# Designing a minibinder against a DUF5678 protein, one mutation at a time

The target is a DUF5678 domain-containing protein from a viral metagenome, and the binder is a 90-residue minibinder. Structures and outcomes alike are computed: each result is a predicted change in binding, and nothing here was measured.

Target sequence: MIGLSKSAIATAEEEFNKLRYILQKKFPNHYVVIDPYSKAYFTGPTLGEAMRTAKNKYPEKEFVCFKLDSDTALTFK

Starting binder sequence: MKKEYLILGPGLPIYKEQIDLVYKIMEKIDEYLETNLELLKKLLNVINARTPEEFKEYKKELIEELKKFLEKHNVDESVKKVIEKFKNAQ

The predicted pose of the binder on its target:
Amino acid sequence: MIGLSKSAIATAEEEFNKLRYILQKKFPNHYVVIDPYSKAYFTGPTLGEAMRTAKNKYPEKEFVCFKLDSDTALTFK
Amino acid sequence: MKKEYLILGPGLPIYKEQIDLVYKIMEKIDEYLETNLELLKKLLNVINARTPEEFKEYKKELIEELKKFLEKHNVDESVKKVIEKFKNAQ
Repeated sequence: MIGLSKSAIATAEEEFNKLRYILQKKFPNHYVVIDPYSKAYFTGPTLGEAMRTAKNKYPEKEFVCFKLDSDTALTFK
Repeated sequence: MKKEYLILGPGLPIYKEQIDLVYKIMEKIDEYLETNLELLKKLLNVINARTPEEFKEYKKELIEELKKFLEKHNVDESVKKVIEKFKNAQ
């Protein structure tokens, strides 16, 4: 379990919804990971690539993970 | 509600090389991750481990889950090679 608050996660979902309208045509089925505080984001054709790209640039940040063709954050259950 | 978001945390710098191998495994098996949530969860546990003890325990769990995955799926040799490299890393 990572230390992001409920409000931080909600902010990331809000930002994802904005990004989805912009990015979905260009990068269908890509993943995006979002830092809810700086709103920096990274995309990739696989979840692992999006994560790796984000961590290479900002190793200390936490990110919420999304898939652009999904209505919601990637979740368990 | 009981949503459990997929969060990418800072991870342990001392295990960066092993965590990079986990990312590579995820890249190679991406098509399976939406339907094998147990495997995905164990991949993330290793990436997000906060202490060396957590990392070692989560790594054992991930190796066991990868074994089950390999028994169920006929995957490319490059996938098997990167998994073996991860298992042997110190």

In the starting model, the binder's first ten residues ran as an extended loop along the target. The backbones of binder residues E4, L6 and L8 hydrogen-bonded with those of target residues F76, C65 and L74, and F63. The binder's first helix lay over target residues L47 to R52, with E34 near the target's K67. Its second helix reached the target's F76 through L40, K41 and L44. Each mutant below was built on the working design, meaning the best design so far, and replaced it only if it was predicted to bind better.

1. Flagging D30→Q: probably indistinguishable from the working design in predicted binding. Binder residue 30 sits on the first helix. The original aspartate touched the target's Y31 and T46, and its side chain hydrogen-bonded to the backbone of L47. Glutamine kept all of that and added a hydrogen bond to Y31. Both side chains are polar and can hydrogen-bond, which may be why the swap cost nothing. The working design stayed as it was.

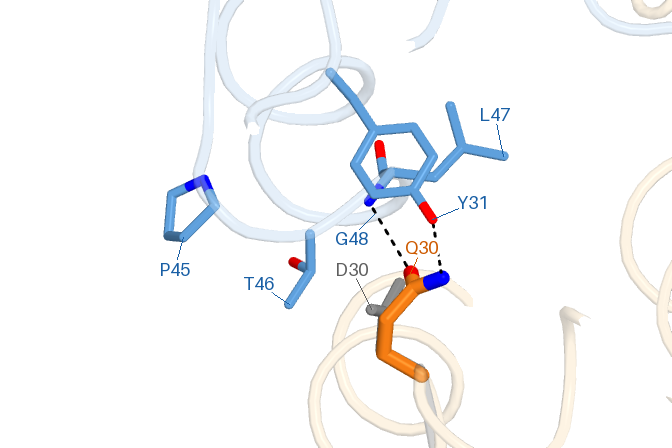
Close-up of D30→Q, with the old side chain in gray, the new one in orange and target residues Y31, P45, T46, L47 and G48 in blue. Here and below, any dashes link polar atoms that lie close in one sampled model; the discussion ignores those that don't recur across predictions.

2. Mutant D30→P, N48→L; predicted target binding was greatly diminished. D30 had its contacts with the target's Y31, T46 and L47, while N48, on the second helix, touched the target's I2. With both mutations the model no longer placed the binder reliably, so there are no new contacts to read. Proline tends to disrupt a helix, a likely contributor, though the pair was never separated. Neither mutation was kept.

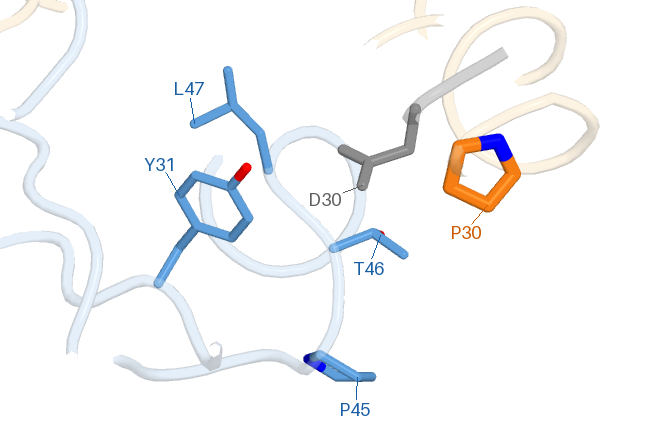
Close-up of D30→P, with target residues Y31, P45, T46 and L47.

3. Against the working design, L8→F with G9→Y was predicted to leave a far poorer binder. Both residues are in the binding loop. L8 had nestled against the target's M51, K55 and F63; F8 shifted to L47, M51 and C65, keeping its backbone bonds to F63. Y9 kept the backbone hydrogen bond to the target's K55 and reached G3, L4 and E62. Neighboring I7 lost its contacts with I2 and V64. Two bulky aromatic rings may have been too much for this stretch. The mutations were dropped.

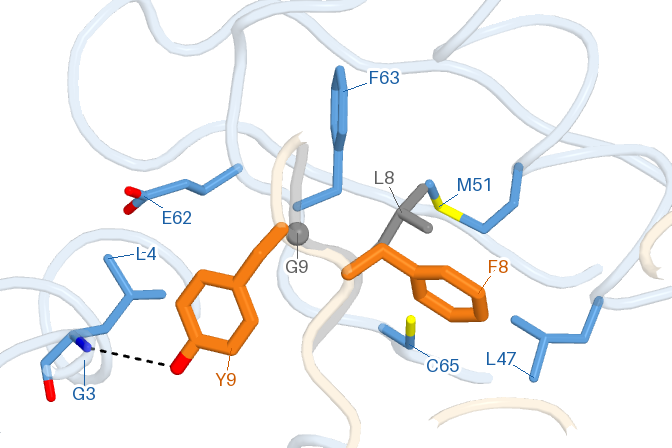
Close-up of L8→F and G9→Y, with target residues G3, L4, L47, M51, E62, F63 and C65.

4. Consider Y23→W with E27→D, which was predicted to worsen binding by a wide margin. Both sit on the first helix. W23 still covered the target's M51 and R52 and added K55. D27 held its salt bridge with the target's R52 but lost contact with G48 and E49. Aspartate is shorter than glutamate, which fits that lost reach, but the local changes look too small to explain so large a drop. The working design was unchanged.

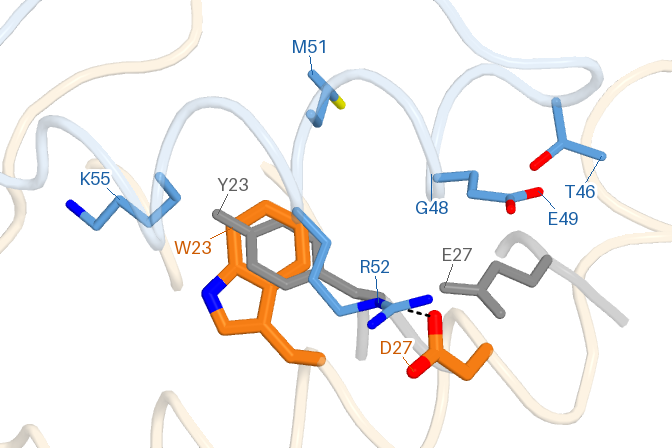
Close-up of Y23→W and E27→D, with target residues T46, G48, E49, M51, R52 and K55.

5. Against the working design, the L6→E, E34→D variant lost on predicted affinity. L6, in the binding loop, had lain against the target's C65, L74, T75 and F76. E6 kept a backbone hydrogen bond with C65 but lost the one with L74, and touched only F76. On the first helix, D34 gave up the salt bridge E34 had made with the target's K67. A charged side chain probably suits the greasy site at position 6 poorly, though either mutation could be to blame. Neither was carried forward.

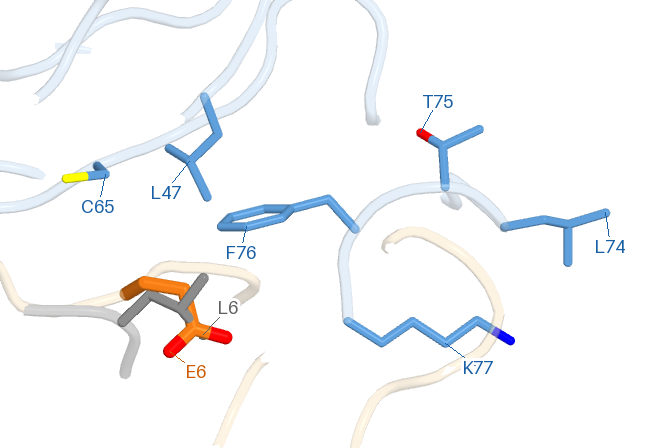
Close-up of L6→E, with target residues C65, L74, T75 and F76 among those drawn.

6. Flagging G9→K: probably tighter than the working design. Glycine at this loop position offered only a backbone hydrogen bond to the target's K55. Lysine kept that bond and laid its side chain against the target's E62, where opposite charges plausibly help. Y5 did lose its contacts with the target's E13, including a hydrogen bond. G9→K was carried forward as part of the new working design.

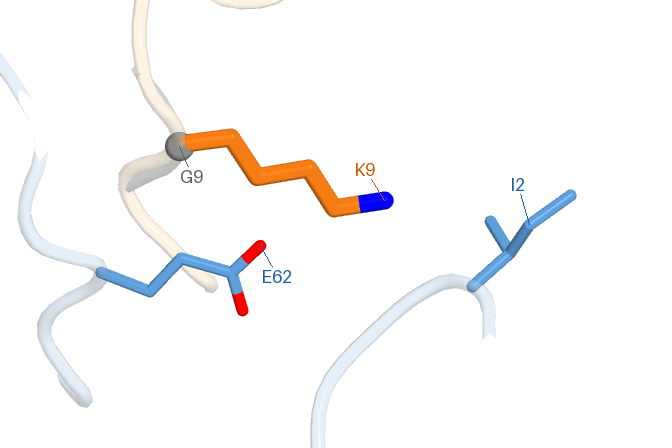
Close-up of G9→K, with target residues I2 and E62.

7. Mutant L6→I, F55→Y; predicted target binding was preserved. I6 reproduced the contacts of L6: backbone hydrogen bonds with the target's C65 and L74, and side-chain contact with C65, L74, T75 and F76. Residue 55, on the third helix, had no steady target contact before or after. Leucine and isoleucine are similar in size and greasiness, so a near tie is unsurprising. The working design kept L6 and F55.

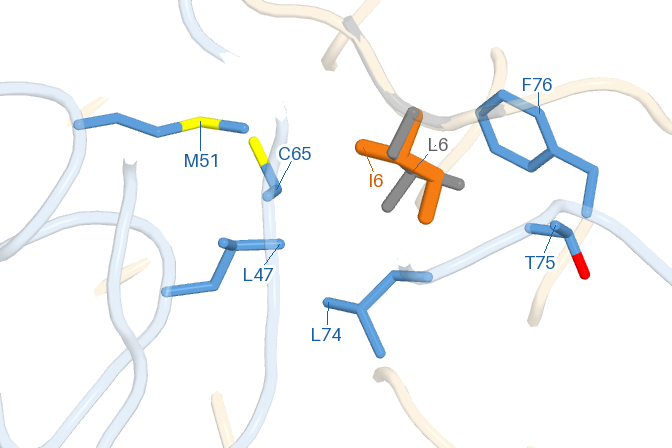
Close-up of L6→I, with target residues L47, M51, C65, L74, T75 and F76.

8. Against the working design, L6→W with G11→P was predicted to leave a far poorer binder. W6 moved away from the target's L74, T75 and F76 toward Y31, L47, F66 and K67, keeping only the C65 backbone bond. Nearby, E4 lost its backbone hydrogen bonds with F76. P11 gained contact with the target's K55. Tryptophan is probably too large for the space leucine filled, though P11 may share the blame. Both were discarded.

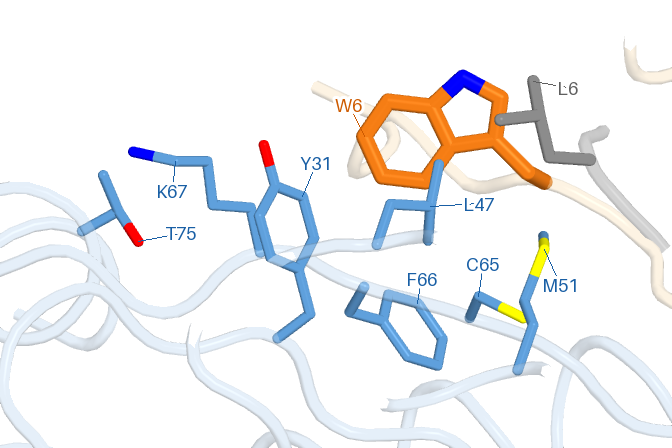
Close-up of L6→W, with target residues Y31, L47, C65, F66, K67 and T75 among those drawn.

9. Consider Y5→I, which was expected to worsen binding. Y5, in the binding loop, had spread across the target's I9, A73 and T75. I5 touched only I9, and its neighbor L6 lost contact with T75. This was a single mutation, so the drop belongs to it: isoleucine is greasy but smaller than tyrosine, and probably covers too little of the target here. Y5 stayed.

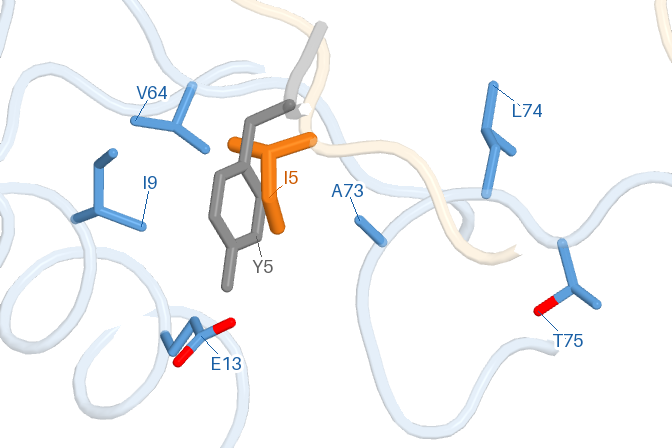
Close-up of Y5→I, with target residues I9, E13, V64, A73, L74 and T75.

10. Against the working design, the L40→F variant lost heavily on predicted affinity. L40, on the second helix, had rested on the target's F76. F40 kept that contact and added L47, but elsewhere D30 lost its hydrogen bond to L47's backbone and L6 lost T75. The larger ring may have pushed its neighbors out of place. More contact at one residue did not mean a better predicted interface. L40 was retained.

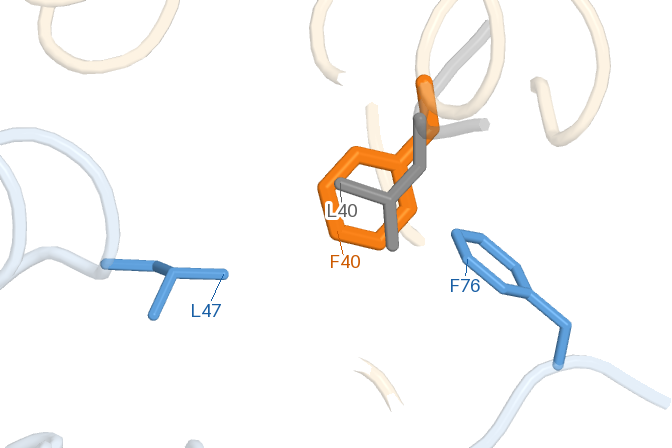
Close-up of L40→F, with target residues L47 and F76.

11. Flagging L6→V plus L37→P: probably tighter than the working design. V6 kept every contact L6 had made, both the backbone hydrogen bonds with the target's C65 and L74 and the touch on C65, L74, T75 and F76. On the second helix, L37 had met the target's F76, while P37 lay against K77. These contacts don't explain the gain, and the two mutations were not tested apart. Both entered the new working design.

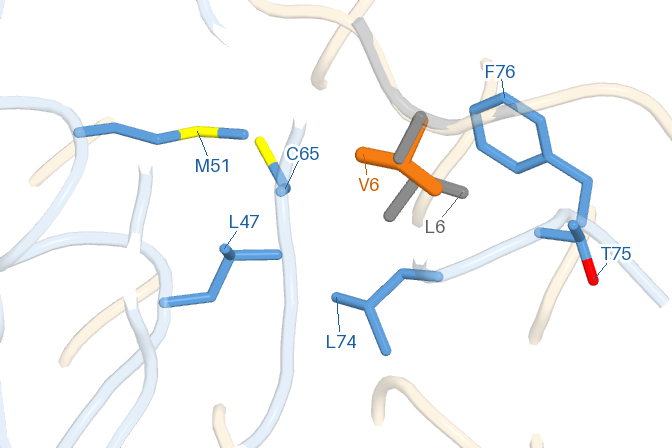
Close-up of L6→V, with target residues L47, M51, C65, L74, T75 and F76.

12. Mutant K3→E, V6→I; predicted target binding was diminished. K3 had touched the target's T75; E3 turned instead to F66 and formed a salt bridge with the target's R20. I6 kept its backbone hydrogen bond with C65 but lost the one with L74, along with its side-chain contacts. Since isoleucine had held all of these in an earlier mutant, the charge reversal at residue 3 may have shifted the loop. The working design kept K3 and V6.

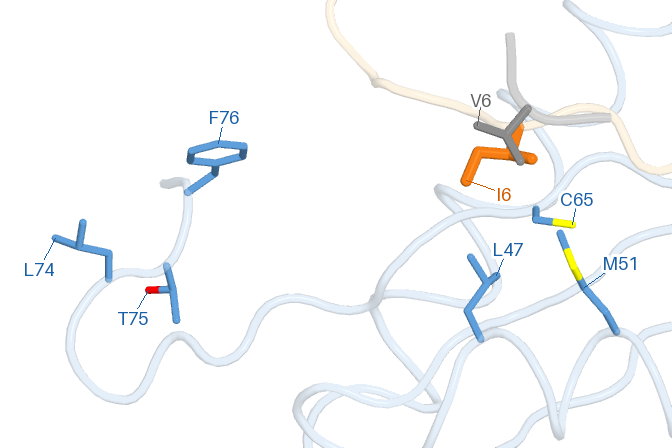
Close-up of V6→I, with target residues L47, M51, C65, L74, T75 and F76.

13. Against the working design, E27→D with L40→H was predicted to leave a far poorer binder. D27 kept its salt bridge with the target's R52 and gained hydrogen bonds to T46 and the backbone of E49. H40 lost L40's contact with the target's F76, and E4 in the loop lost its backbone bonds there too. Replacing a greasy residue with a more polar one beside F76 is a plausible cause, but not an isolated one. Both were rejected.

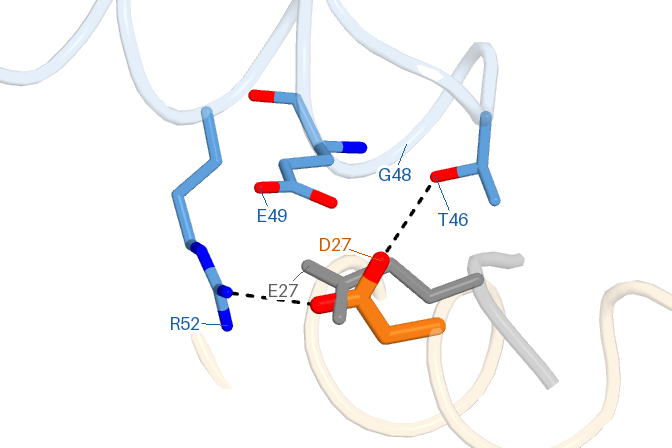
Close-up of E27→D, with target residues T46, G48, E49 and R52.

14. Consider I19→D with D30→Q, which was predicted to improve binding. Residue 19, on the first helix, had no steady target contact with either side chain. Q30 again touched the target's Y31 and T46, hydrogen-bonding to Y31 and to L47's backbone. G11 gained backbone hydrogen bonds with the target's K55 and P59, while K9 lost its touch on E62. D30→Q alone had made no difference earlier, which hints that D19 matters, but the contacts don't show how. Both joined the working design.

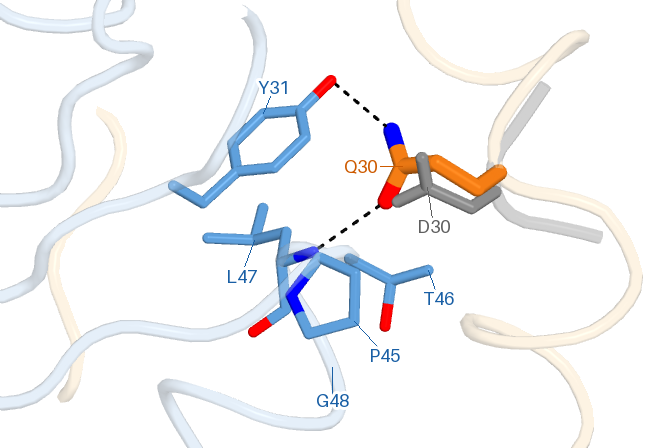
Close-up of D30→Q, with target residues Y31, P45, T46, L47 and G48.

15. Against the working design, the K3→R, L8→G variant lost heavily on predicted affinity. K3 had touched the target's T75, and L8 had filled the space between M51, K55 and F63. With both changed, the binder could no longer be placed with confidence, so its contacts can't be compared. Glycine has no side chain to fill L8's greasy site, the likelier problem, since arginine keeps lysine's charge. Neither was kept.

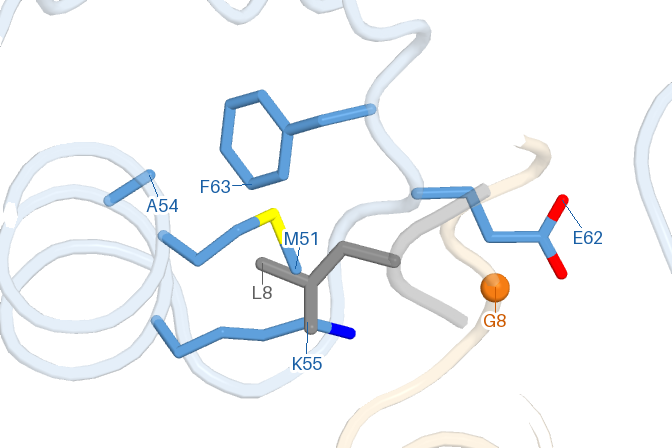
Close-up of L8→G, with target residues M51, A54, K55, E62 and F63.

16. Flagging E34→K: probably much looser than the working design. E34, on the first helix, had formed a salt bridge with the target's K67 and a hydrogen bond to Y31. K34 lost both and lay against T72 instead. Across the interface, E4 also lost its backbone hydrogen bonds with F76. Putting a positive charge near the target's K67 should repel where glutamate attracted, and here the mutation stood alone. E34 remained.

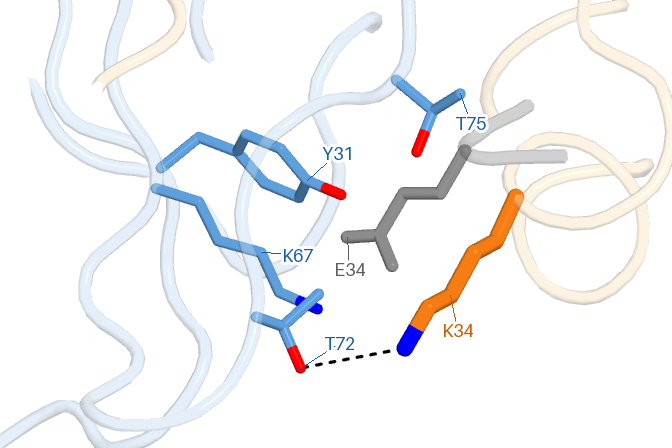
Close-up of E34→K, with target residues Y31, K67, T72 and T75.

17. Mutant I14→Q, P37→L; predicted target binding was greatly diminished. Residue 14, in a loop, had no steady target contact before or after. P37 had only grazed the target's F76, and L37 only grazed T75. The visible damage lay elsewhere: K3 lost T75, and E4 lost its backbone bonds with F76. The local contacts don't say which mutation was responsible. The working design kept I14 and P37.

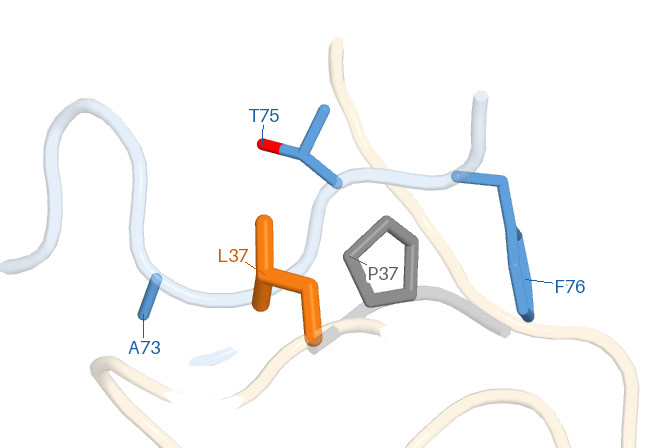
Close-up of P37→L, with target residues A73, T75 and F76.

18. Against the working design, E4→R with Y5→K was predicted to leave a far poorer binder. E4 had joined the target's F76 through backbone hydrogen bonds; R4 lost them and made only slight contact with T72, A73 and L74. K5 gained a salt bridge with the target's E13 and kept I9 and A73, but gave up T75. One new salt bridge evidently did not offset the other losses in the prediction. Both were set aside.

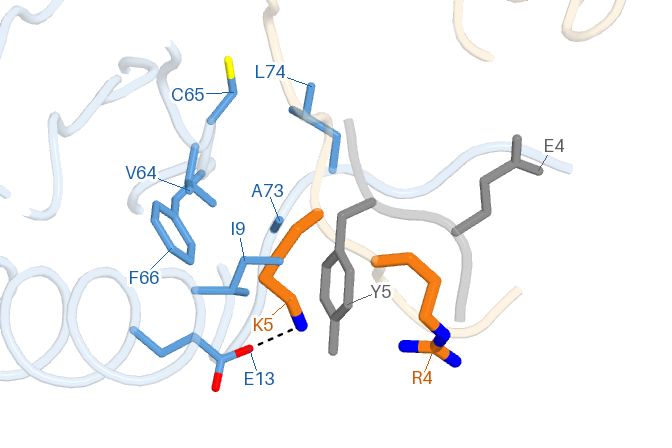
Close-up of E4→R and Y5→K, with target residues I9, E13, V64, F66, A73 and L74 among those drawn.

19. Consider E4→V with L8→E, which was predicted to worsen binding severely. E4 had paired with the target's F76 along the backbone, and L8 had sat against M51, K55 and F63. The mutant had no dependable placement on the target, so no replacement contacts can be described. A charged glutamate probably fares badly between M51 and F63, though V4 may have contributed. The working design was left unchanged.

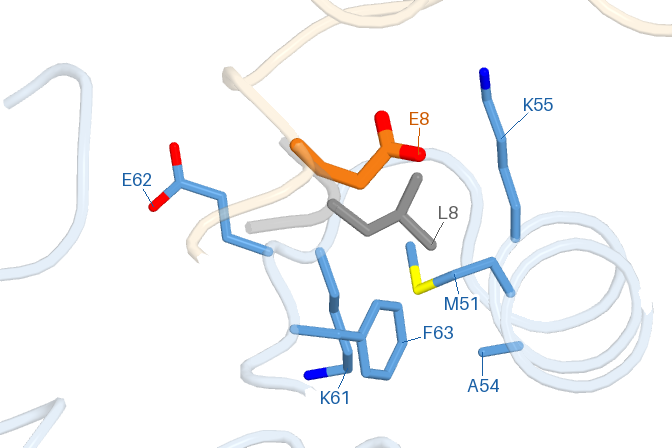
Close-up of L8→E, with target residues M51, A54, K55, K61, E62 and F63.

The best design overall carries L6→V, G9→K, I19→D, D30→Q and L37→P, and is predicted to bind far better than the start.

Final binder sequence: MKKEYVILKPGLPIYKEQDDLVYKIMEKIQEYLETNPELLKKLLNVINARTPEEFKEYKKELIEELKKFLEKHNVDESVKKVIEKFKNAQ

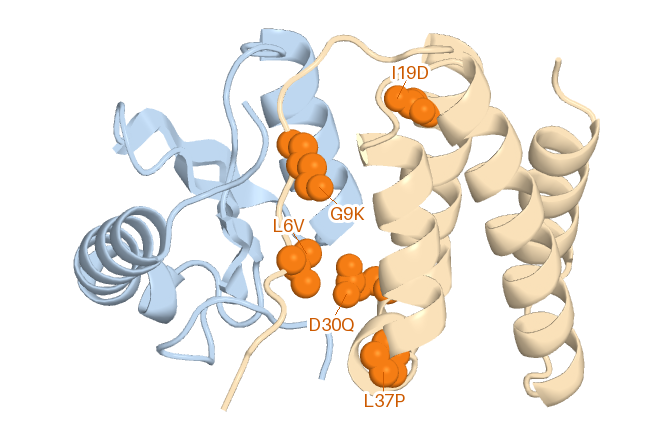
The whole final complex, with the target in pale blue, the binder in pale orange and the side chains that differ from the start as orange spheres.

What does this target want from a binder? The predictions favor a loop that pairs with the target's backbone at F63, C65, L74 and F76, carrying side chains that fit without crowding. Position 5 favors tyrosine: isoleucine alone was worse, and lysine failed alongside another mutation. Position 6 favors a mid-sized greasy residue, valine or leucine, with isoleucine less certain; glutamate and tryptophan both appeared in losing pairs. Position 8 favors leucine, since phenylalanine, glycine and glutamate each fared far worse, though always with a partner. Lysine at position 9 helped on its own, but its contact with E62 later vanished without harm, so that contact may not be the whole reason.

On the first helix, position 30 wants a polar side chain that can reach Y31 and L47's backbone, and proline is best avoided. Position 34 wants glutamate facing the target's K67; lysine there was clearly unfavorable. Y23 and E27 are safest left alone, although their mutations were only tried in combination. On the second helix, position 40 wants leucine against F76, as phenylalanine alone was far worse and histidine failed in a pair.

Some lessons remain open. D19 and P37 arrived in improving pairs, and their contacts don't explain the gains. The broader caution is that an added contact, even a salt bridge, is no guarantee: the predictions favor keeping the whole loop and both helices seated together.